The target was Mini-ribonuclease 3 from Anoxynatronum.

Target sequence: MLEQMKDSGETAGHQVETMAPLTLAYMGDAIFEMYMRDYLIRKPHTTIHRLHRRTVTYVNAVAQAEMVRQLQPFLTDLEKNAVRRGRNQKSGTVPRNTDPATYRVATGFEALLGWLYYRNELSRLMAVMTKAVELLEKTREEAGSSHEAI

Starting minibinder sequence: DPFERAFEAPADRSERFLREAFGRNTEALIRQYGDEDPAAIAAYIEWGGRRMERKLRAMRERMRERARELREEREQ

The two are predicted to dock like this:
């Protein structure tokens, strides 16, 4: 059985199905942080201190929960299922100052990204992350225009 | 453990992918912000590196736990 799982894309897909949603979420969390750092570093030059503060506002559970909520119309049914599986997992320790429901939704986002990665759907993975950031930034621009908050 | 070794390759591939991404992040940071305060640059790199290492450790631990769960399921 293990050898069969190594031999094809279908075998790789089967291996993903045996991975726990939290395992997928840990990988998705790491992938997204690397993506966000690259994205922010490439934006027009600012100070390193401002870059640091900006990075913190993107790599957190509140931001991820917002992204996945806005992503829903962009996601396929299978992708929505991956989000749901991650969201429904019982996490160990919830970070301080983080609402447990928000953390679970963020875990759903991370599980989706890990799921796409281990399915070797790298083009789709990139498209989802690109869209997530676009939607987050659009929301922040609208809020900034109204209240100059964020 | 054959189950743990079966998850080792996916874990190693994931770690290599993330380490390469972090390396590219570091190169881009130095290229874009190389004229900034060296201590601030180092702090940003260290902060990201510690976060990445924690995530890699947690991920590998979860993969090992999952491998053990699957072994137990198949032995029943």
């Amino acid at each position: 059985m293990l050898e069969q799982m190594k031999d094809s894309g279908e075998t790789a897909g089967h291996q993903v199905e045996t991975m726990a949603p939290l395992t997928l979420a840990y990988m998705g969390d790491a992938i997204f942080e690397m993506y966000m750092r690259d994205y922010l570093i490439r934006k027009p030059h600012t100070t390193i201190h401002r870059l640091h503060r900006r990075t913190v506002t993107y790599v957190n559970a509140v931001a991820q929960a917002e992204m996945v909520r806005q992503l829903q119309p962009f996601l396929t049914d299978l992708e929505k299922n991956a989000v749901r599986r991650g969201r429904n997992q019982k996490s160990g320790t919830v970070p301080r100052n983080t609402d447990p429901a928000t953390y679970r939704v963020a875990t759903g986002f991370e599980a989706l990204l890990g799921w796409l990665y281990y399915r070797n759907e790298l083009s789709r993975l990139m498209a989802v992350m690109t869209k997530a950031v676009e939607l987050l930034e659009k929301t922040r621009e609208e809020a900034g225009s109204s209240h100059e908050a964020i | 453990d054959p189950f743990e070794r079966a998850f080792e390759a996916p874990a190693d591939r994931s770690e290599r992918f993330l380490r390469e991404a972090f390396g590219r992040n570091t190169e881009a940071l130095i290229r874009q912000y190389g004229d900034e305060d060296p201590a601030a640059i180092a702090a940003y790199i260290e902060w990201g590196g510690r976060r990445m290492e924690r995530k890699l450790r947690a991920m590998r631990e979860r993969m090992r736990e999952r491998a053990r769960e699957l072994r137990e399921e198949r032995e029943q």

All structures and outcomes here were computed rather than measured, with each mutation's effect inferred from the predicted interface.

Round 1 tested L29Q in the binder's first helix. Its predicted effect on binding, judged against the starting design, was a large reduction. L29 had rested against the target's I41 and I48, two branched hydrophobic residues. Glutamine has a polar tip that is costly to bury without a hydrogen-bond partner, which probably made it a poor fit there. The variant could not be placed reliably on the target, and the starting design remained the current lead.

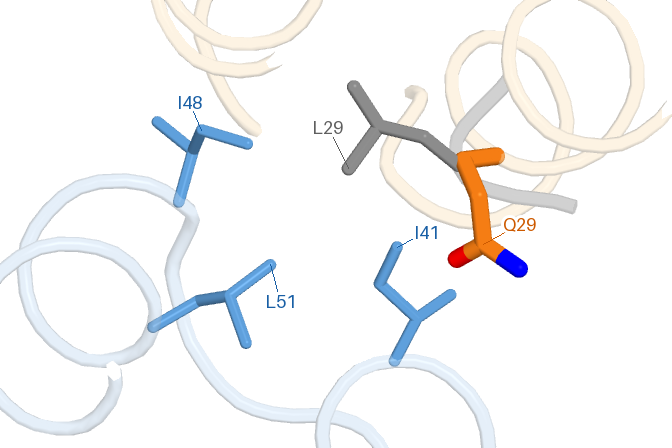
L29Q overlaid on the earlier pose near target I41, I48 and L51, with the old side chain gray, the new one orange and target residues blue. The close-ups each come from a single predicted structure, whose polar contacts are dashed; the description keeps to bonds found in a majority of the models.

Round 2 combined E36Q, in the loop between the binder's helices, with A40P and G48E in the second helix. The computed verdict was a large loss. E36 had touched target T47 and I48 and hydrogen-bonded to the I48 backbone. Binder A40 had only grazed target I48 and H49, as binder G48 had target R37. Removing the loop's charge at position 36, placing proline in a helix or enlarging a glycine could each have hurt, but no dependable complex emerged to tell them apart. None was kept.

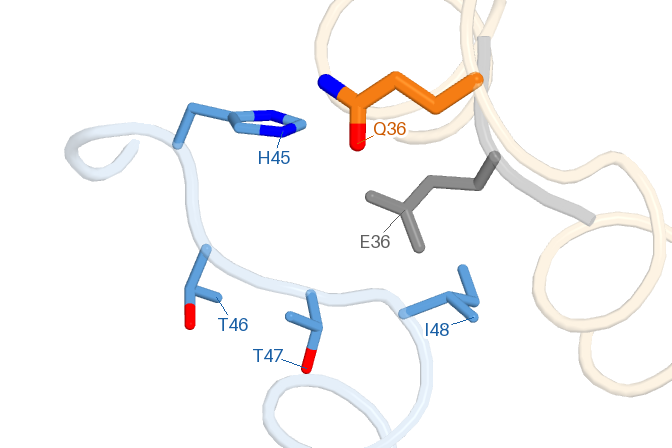
E36Q overlaid on the earlier pose beside target H45, T46, T47 and I48.

Round 3 introduced E36K with the second-helix mutations K55R and M63Y. Here the set lowered predicted binding and was dropped. K36 made no consistent contact with the target, and binder Y33 lost touch with target L51. R55 preserved the lysine's salt bridges to target D29 and E33, while Y63 traded contact with target T23 for a hydrogen bond to target Y118. The lost loop contacts were a plausible cause, though the three effects could not be separated.

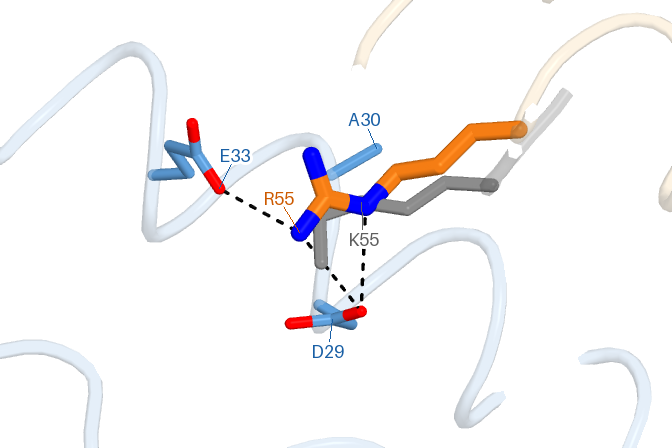
K55R with target D29, A30 and E33.

Round 4 made Y33A in the first helix. Predicted binding afterward was much weaker. The tyrosine had spread across target T46, T47, I48 and L51, where a loop runs into a helix. Alanine's single methyl group presumably left most of that surface uncovered. The variant had no trustworthy placement, and Y33 stayed.

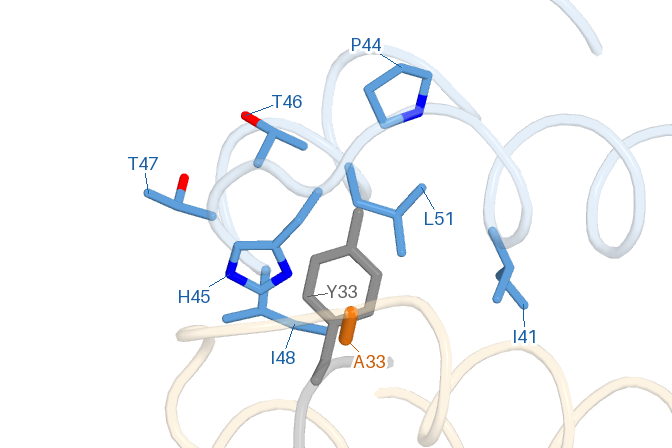
Y33A overlaid on the earlier pose among target residues including T46, T47, I48 and L51.

In round 5, swapping in I41L on the binder's second helix left predicted binding about as good as before. The isoleucine had only brushed target I48, and leucine made fuller contact. Elsewhere the changes were mixed: binder N25 gained a hydrogen bond to the backbone of target R37, for example, while binder Y33 lost contact with target T46. Either hydrophobic shape seemed acceptable, and the mutation was not carried forward.

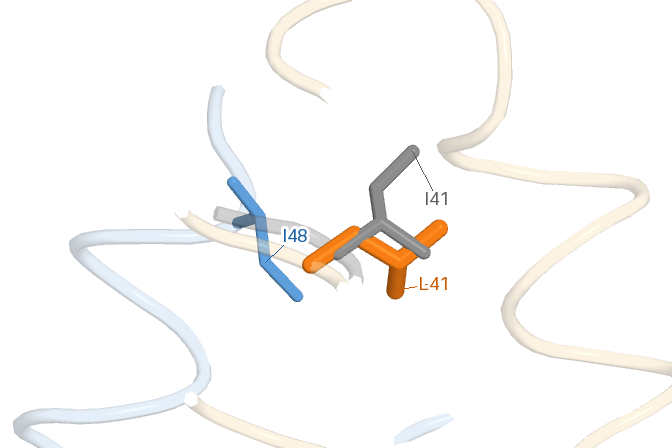
Binder mutation I41L next to target I48.

Round 6 tested R62S in the second helix. Its predicted effect, judged against the current lead, was an improvement. Arginine had lain against target T23 and Y26. Serine kept both contacts and added a hydrogen bond to T23. A short hydroxyl-bearing side chain may have suited this close approach better than a long, charged one, which gives up more freedom when held still. R62S entered the current lead.

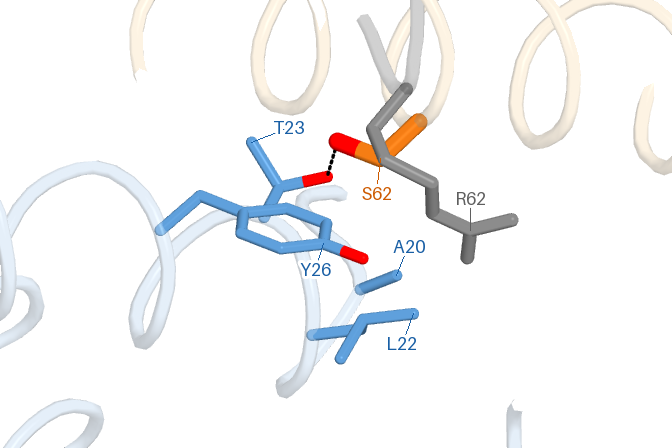
R62S with target A20, L22, T23 and Y26.

Round 7 evaluated Y33F, and the computed verdict was roughly neutral. In this lead, tyrosine touched target T47, I48 and L51, whereas phenylalanine touched T46 and T47. Binder D37 also gained a hydrogen bond to target H49, while binder L29 lost contact with target I48. Set beside the alanine result, this suggested that the bulk of the ring mattered more than its hydroxyl. The current lead kept tyrosine.

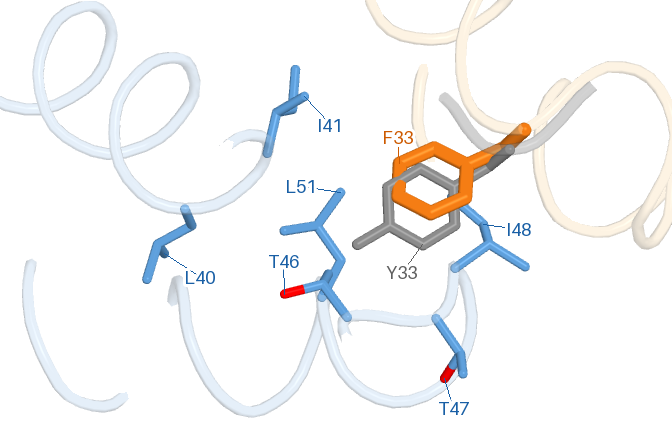
Y33F among target residues including T46, T47, I48 and L51.

Round 8 placed E36R in the binder's loop. Here the mutation sharply lowered predicted binding, leaving no reliable complex. Glutamate had nestled against target T47 and I48, bonding to the I48 backbone at the start of a helix. Helix starts expose backbone NH groups, which welcome a negatively charged acceptor. Arginine's side chain cannot fill that role, nor could the lysine of round 3, and the glutamine of round 2 lacked the charge. That explanation fit all three results, although only this one isolated the position. E36 was retained.

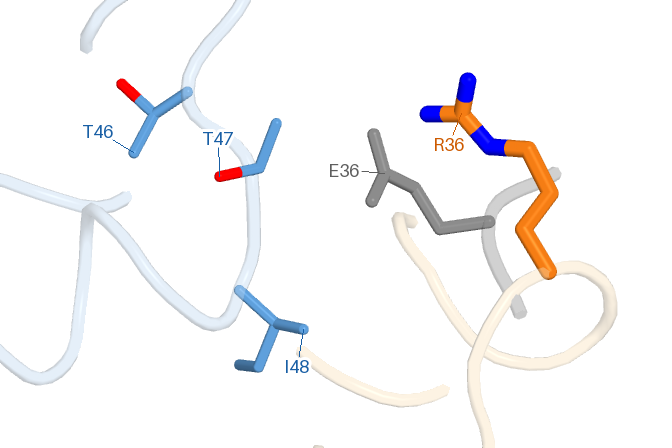
E36R beside target T46, T47 and I48.

Round 9 brought together P10L, E20R and Q32R, all in the first helix. Binding after these mutations was predicted to be stronger. P10 had scarcely reached target M19, whereas L10 settled against both M19 and Y118. E20R removed a negative charge near target D7, probably easing repulsion, although the arginine itself only skimmed target Q4.

Q32 had made just glancing contact with target I41, R42 and K43. R32 hydrogen-bonded to the backbones of all three, lay against I41 and R42, and bonded to target H45 through its own backbone. A target helix ends here, and its free carbonyls should suit a positive donor, the converse of the arrangement at binder E36. Binder Y33 also gained a hydrogen bond to the target T46 backbone. No single mutation could be given the credit, and all three joined R62S in the current lead.

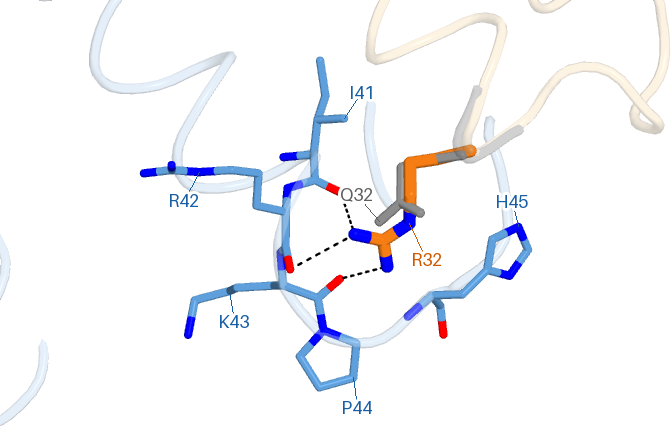
Q32R alongside target I41, R42, K43, P44 and H45.

In round 10, swapping in A21V on the first helix with Y44H and K55R on the second left a much weaker predicted binder. V21 still met target M34, and R55 still formed salt bridges with target D29 and E33. Y44 had contacted target I48, L51 and H52 and hydrogen-bonded to T55. The smaller histidine lost L51 and T55, bonding to H52 instead. Binder L18 also parted from target I31, and binder R32 from target R42. Shorter reach at position 44 may have contributed, but so may valine, which helices favor less than alanine. The set was discarded.

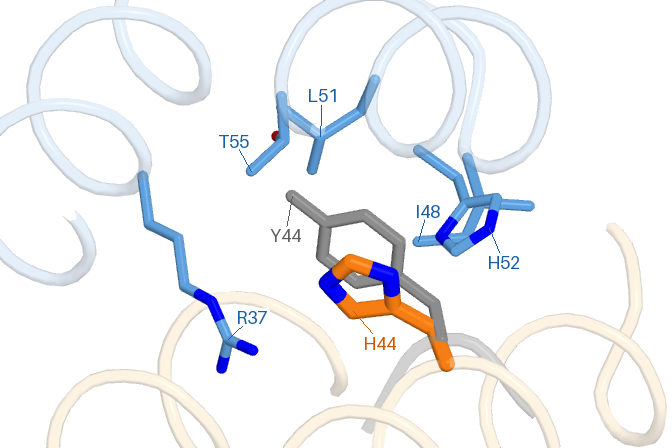
Y44H with target R37, I48, L51, H52 and T55.

Round 11 tried Y33F on the updated lead. Its predicted effect on binding was about neutral. Phenylalanine held on to target T46, T47, I48 and L51 but gave up H45 and the hydrogen bond to the T46 backbone. Binder R32 lost its links to target R42 and H45, while binder N25 reached target M34 and binder D37 bonded to target H49. The ring again appeared sufficient, but brought no advantage over tyrosine, which stayed.

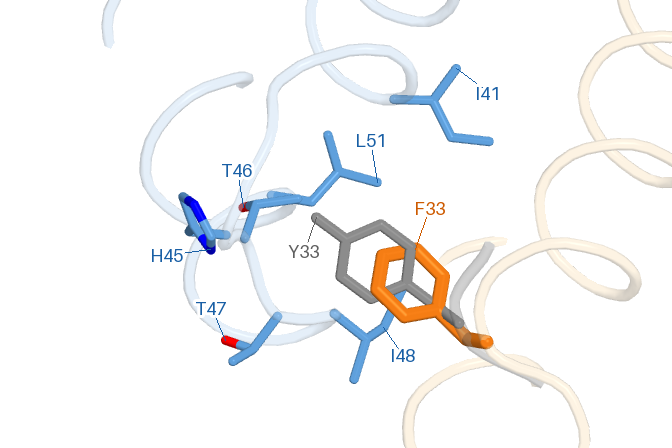
Y33F with target I41, H45, T46, T47, I48 and L51.

Round 12 evaluated S14G in the first helix. The computed verdict was little change. Serine had touched target M27 and hydrogen-bonded to Y118, while glycine hardly reached either. However, the backbone of binder L10 picked up a hydrogen bond to target Y118, and binder N25 gained one to target R37. These may have offset the missing side chain. The current lead kept S14.

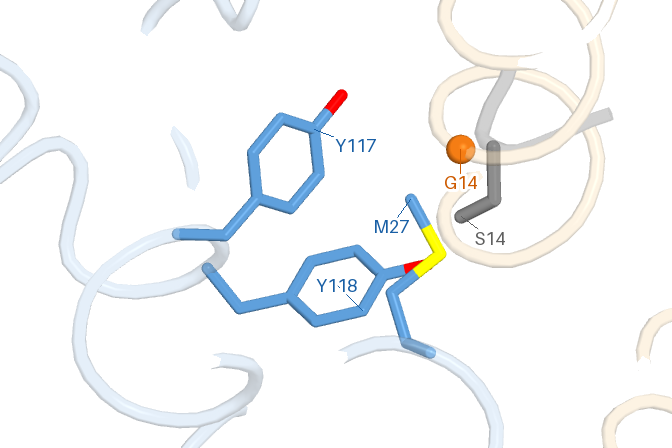
S14G near target M27, Y117 and Y118.

Round 13 put R66P into the second helix. Here proline lowered predicted binding. Arginine had hydrogen-bonded to the backbone of target T18, and proline found no lasting contact. Proline also lacks the backbone NH that a helix relies on, so local distortion could have added to the cost, consistent with altered bonding between binder S62 and target T23. The mutation was not kept.

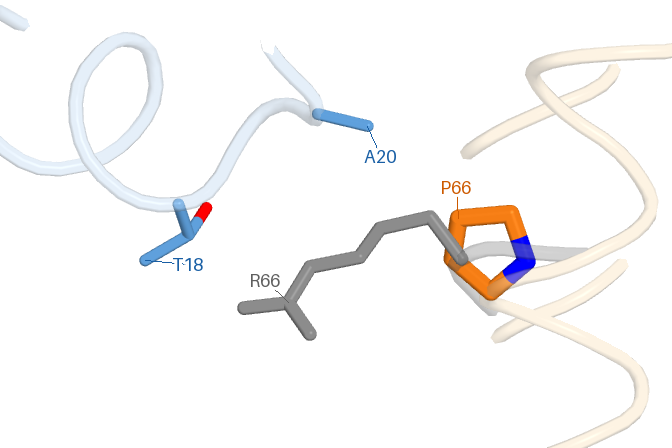
R66P near target T18 and A20.

Round 14 made L29I, after which modelled binding was about the same. Isoleucine sat against target I41 just as leucine had. Binder R32 lost its links to target R42 and H45, and binder N25 gained contact with target M34. Compared with the glutamine result, this suggested that position 29 depended on hydrophobic character more than on exact branching. Leucine remained.

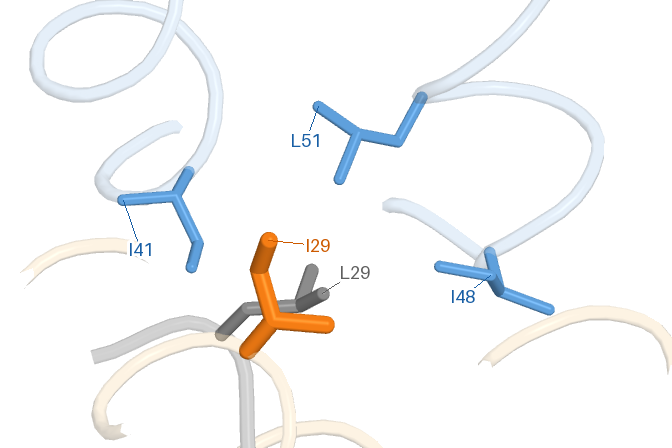
L29I with target I41, I48 and L51.

In round 15, swapping in Y44M left a weaker predicted binder. Methionine preserved the contacts with target I48, L51 and H52 but lost the hydrogen bond to T55. Binder R32 also lost its links to target R42 and H45, though that had happened in neutral rounds too. The likelier cause was therefore the loss of tyrosine's rigid ring, its hydroxyl or both. Histidine had likewise failed to bond to T55. Y44 was retained.

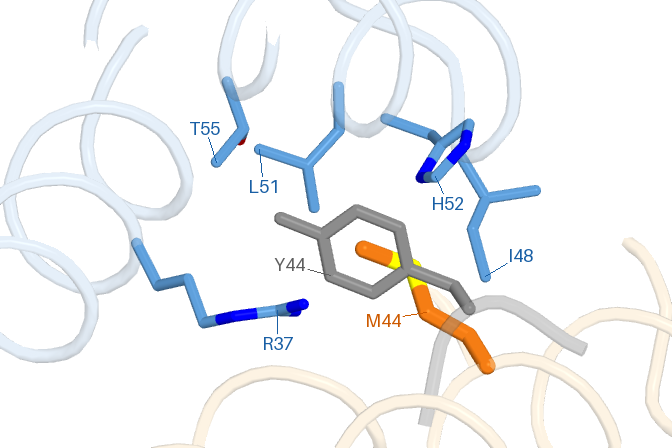
Y44M with target R37, I48, L51, H52 and T55.

Round 16 combined R24K and Y33D in the first helix with A58I in the second. The predicted effect, judged against the current lead, was a large reduction. R24 had hydrogen-bonded to target Q4, Y33 had covered target H45 through I48 and L51, and A58 had fitted against target Y26. The variant's placement was too uncertain to show new contacts. Replacing the ring with a short, charged aspartate was a reasonable suspect given Y33A, but a lost bond at position 24 or crowding at 58 could not be excluded. None was adopted.

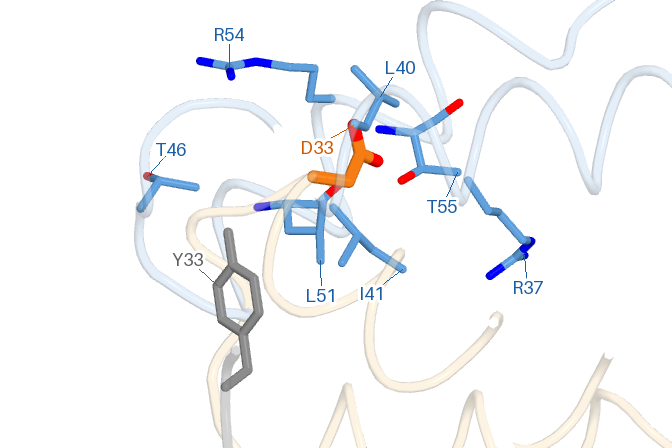
Y33D overlaid on the earlier pose among target residues including L40, I41, T46 and L51.

The best design overall was the lead from round 9, which carried P10L, E20R, Q32R and R62S and was predicted to bind better than the starting design.

Final sequence: DPFERAFEALADRSERFLRRAFGRNTEALIRRYGDEDPAAIAAYIEWGGRRMERKLRAMRESMRERARELREEREQ

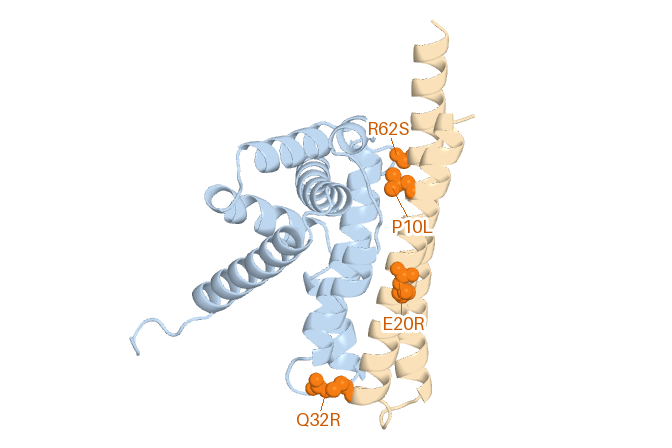
The whole final complex, with the target pale blue, the binder pale orange and the side chains changed from the start as orange spheres.

The predictions favored a binder that covered the target's surface from I41 to T55 with three side chains: an aliphatic residue at position 29 (leucine or isoleucine), an aromatic ring at 33 (tyrosine or phenylalanine), and a tyrosine at 44 that could reach target T55. Beside these, they favored polar partners for exposed target backbone, most clearly binder E36 at target I48 and binder R66 at target T18. Serine was preferred to arginine at 62, opposite target T23. Leucine at 10 and arginines at 20 and 32 were favored as a group.

The modelled interface also included binder L18, F22 and M59 on the hydrophobic face running from target Y26 to M34, binder W47 against target H52 and V56, and salt bridges from binder R51 and K55 to the acidic patch of target D29 and E33, although none of these positions was tested alone. Binder positions 14 and 41 tolerated the substitutions tried. The predictions argued against a polar residue at 29, a small residue at 33, a positive charge at 36, giving up the tyrosine at 44, and proline at 66.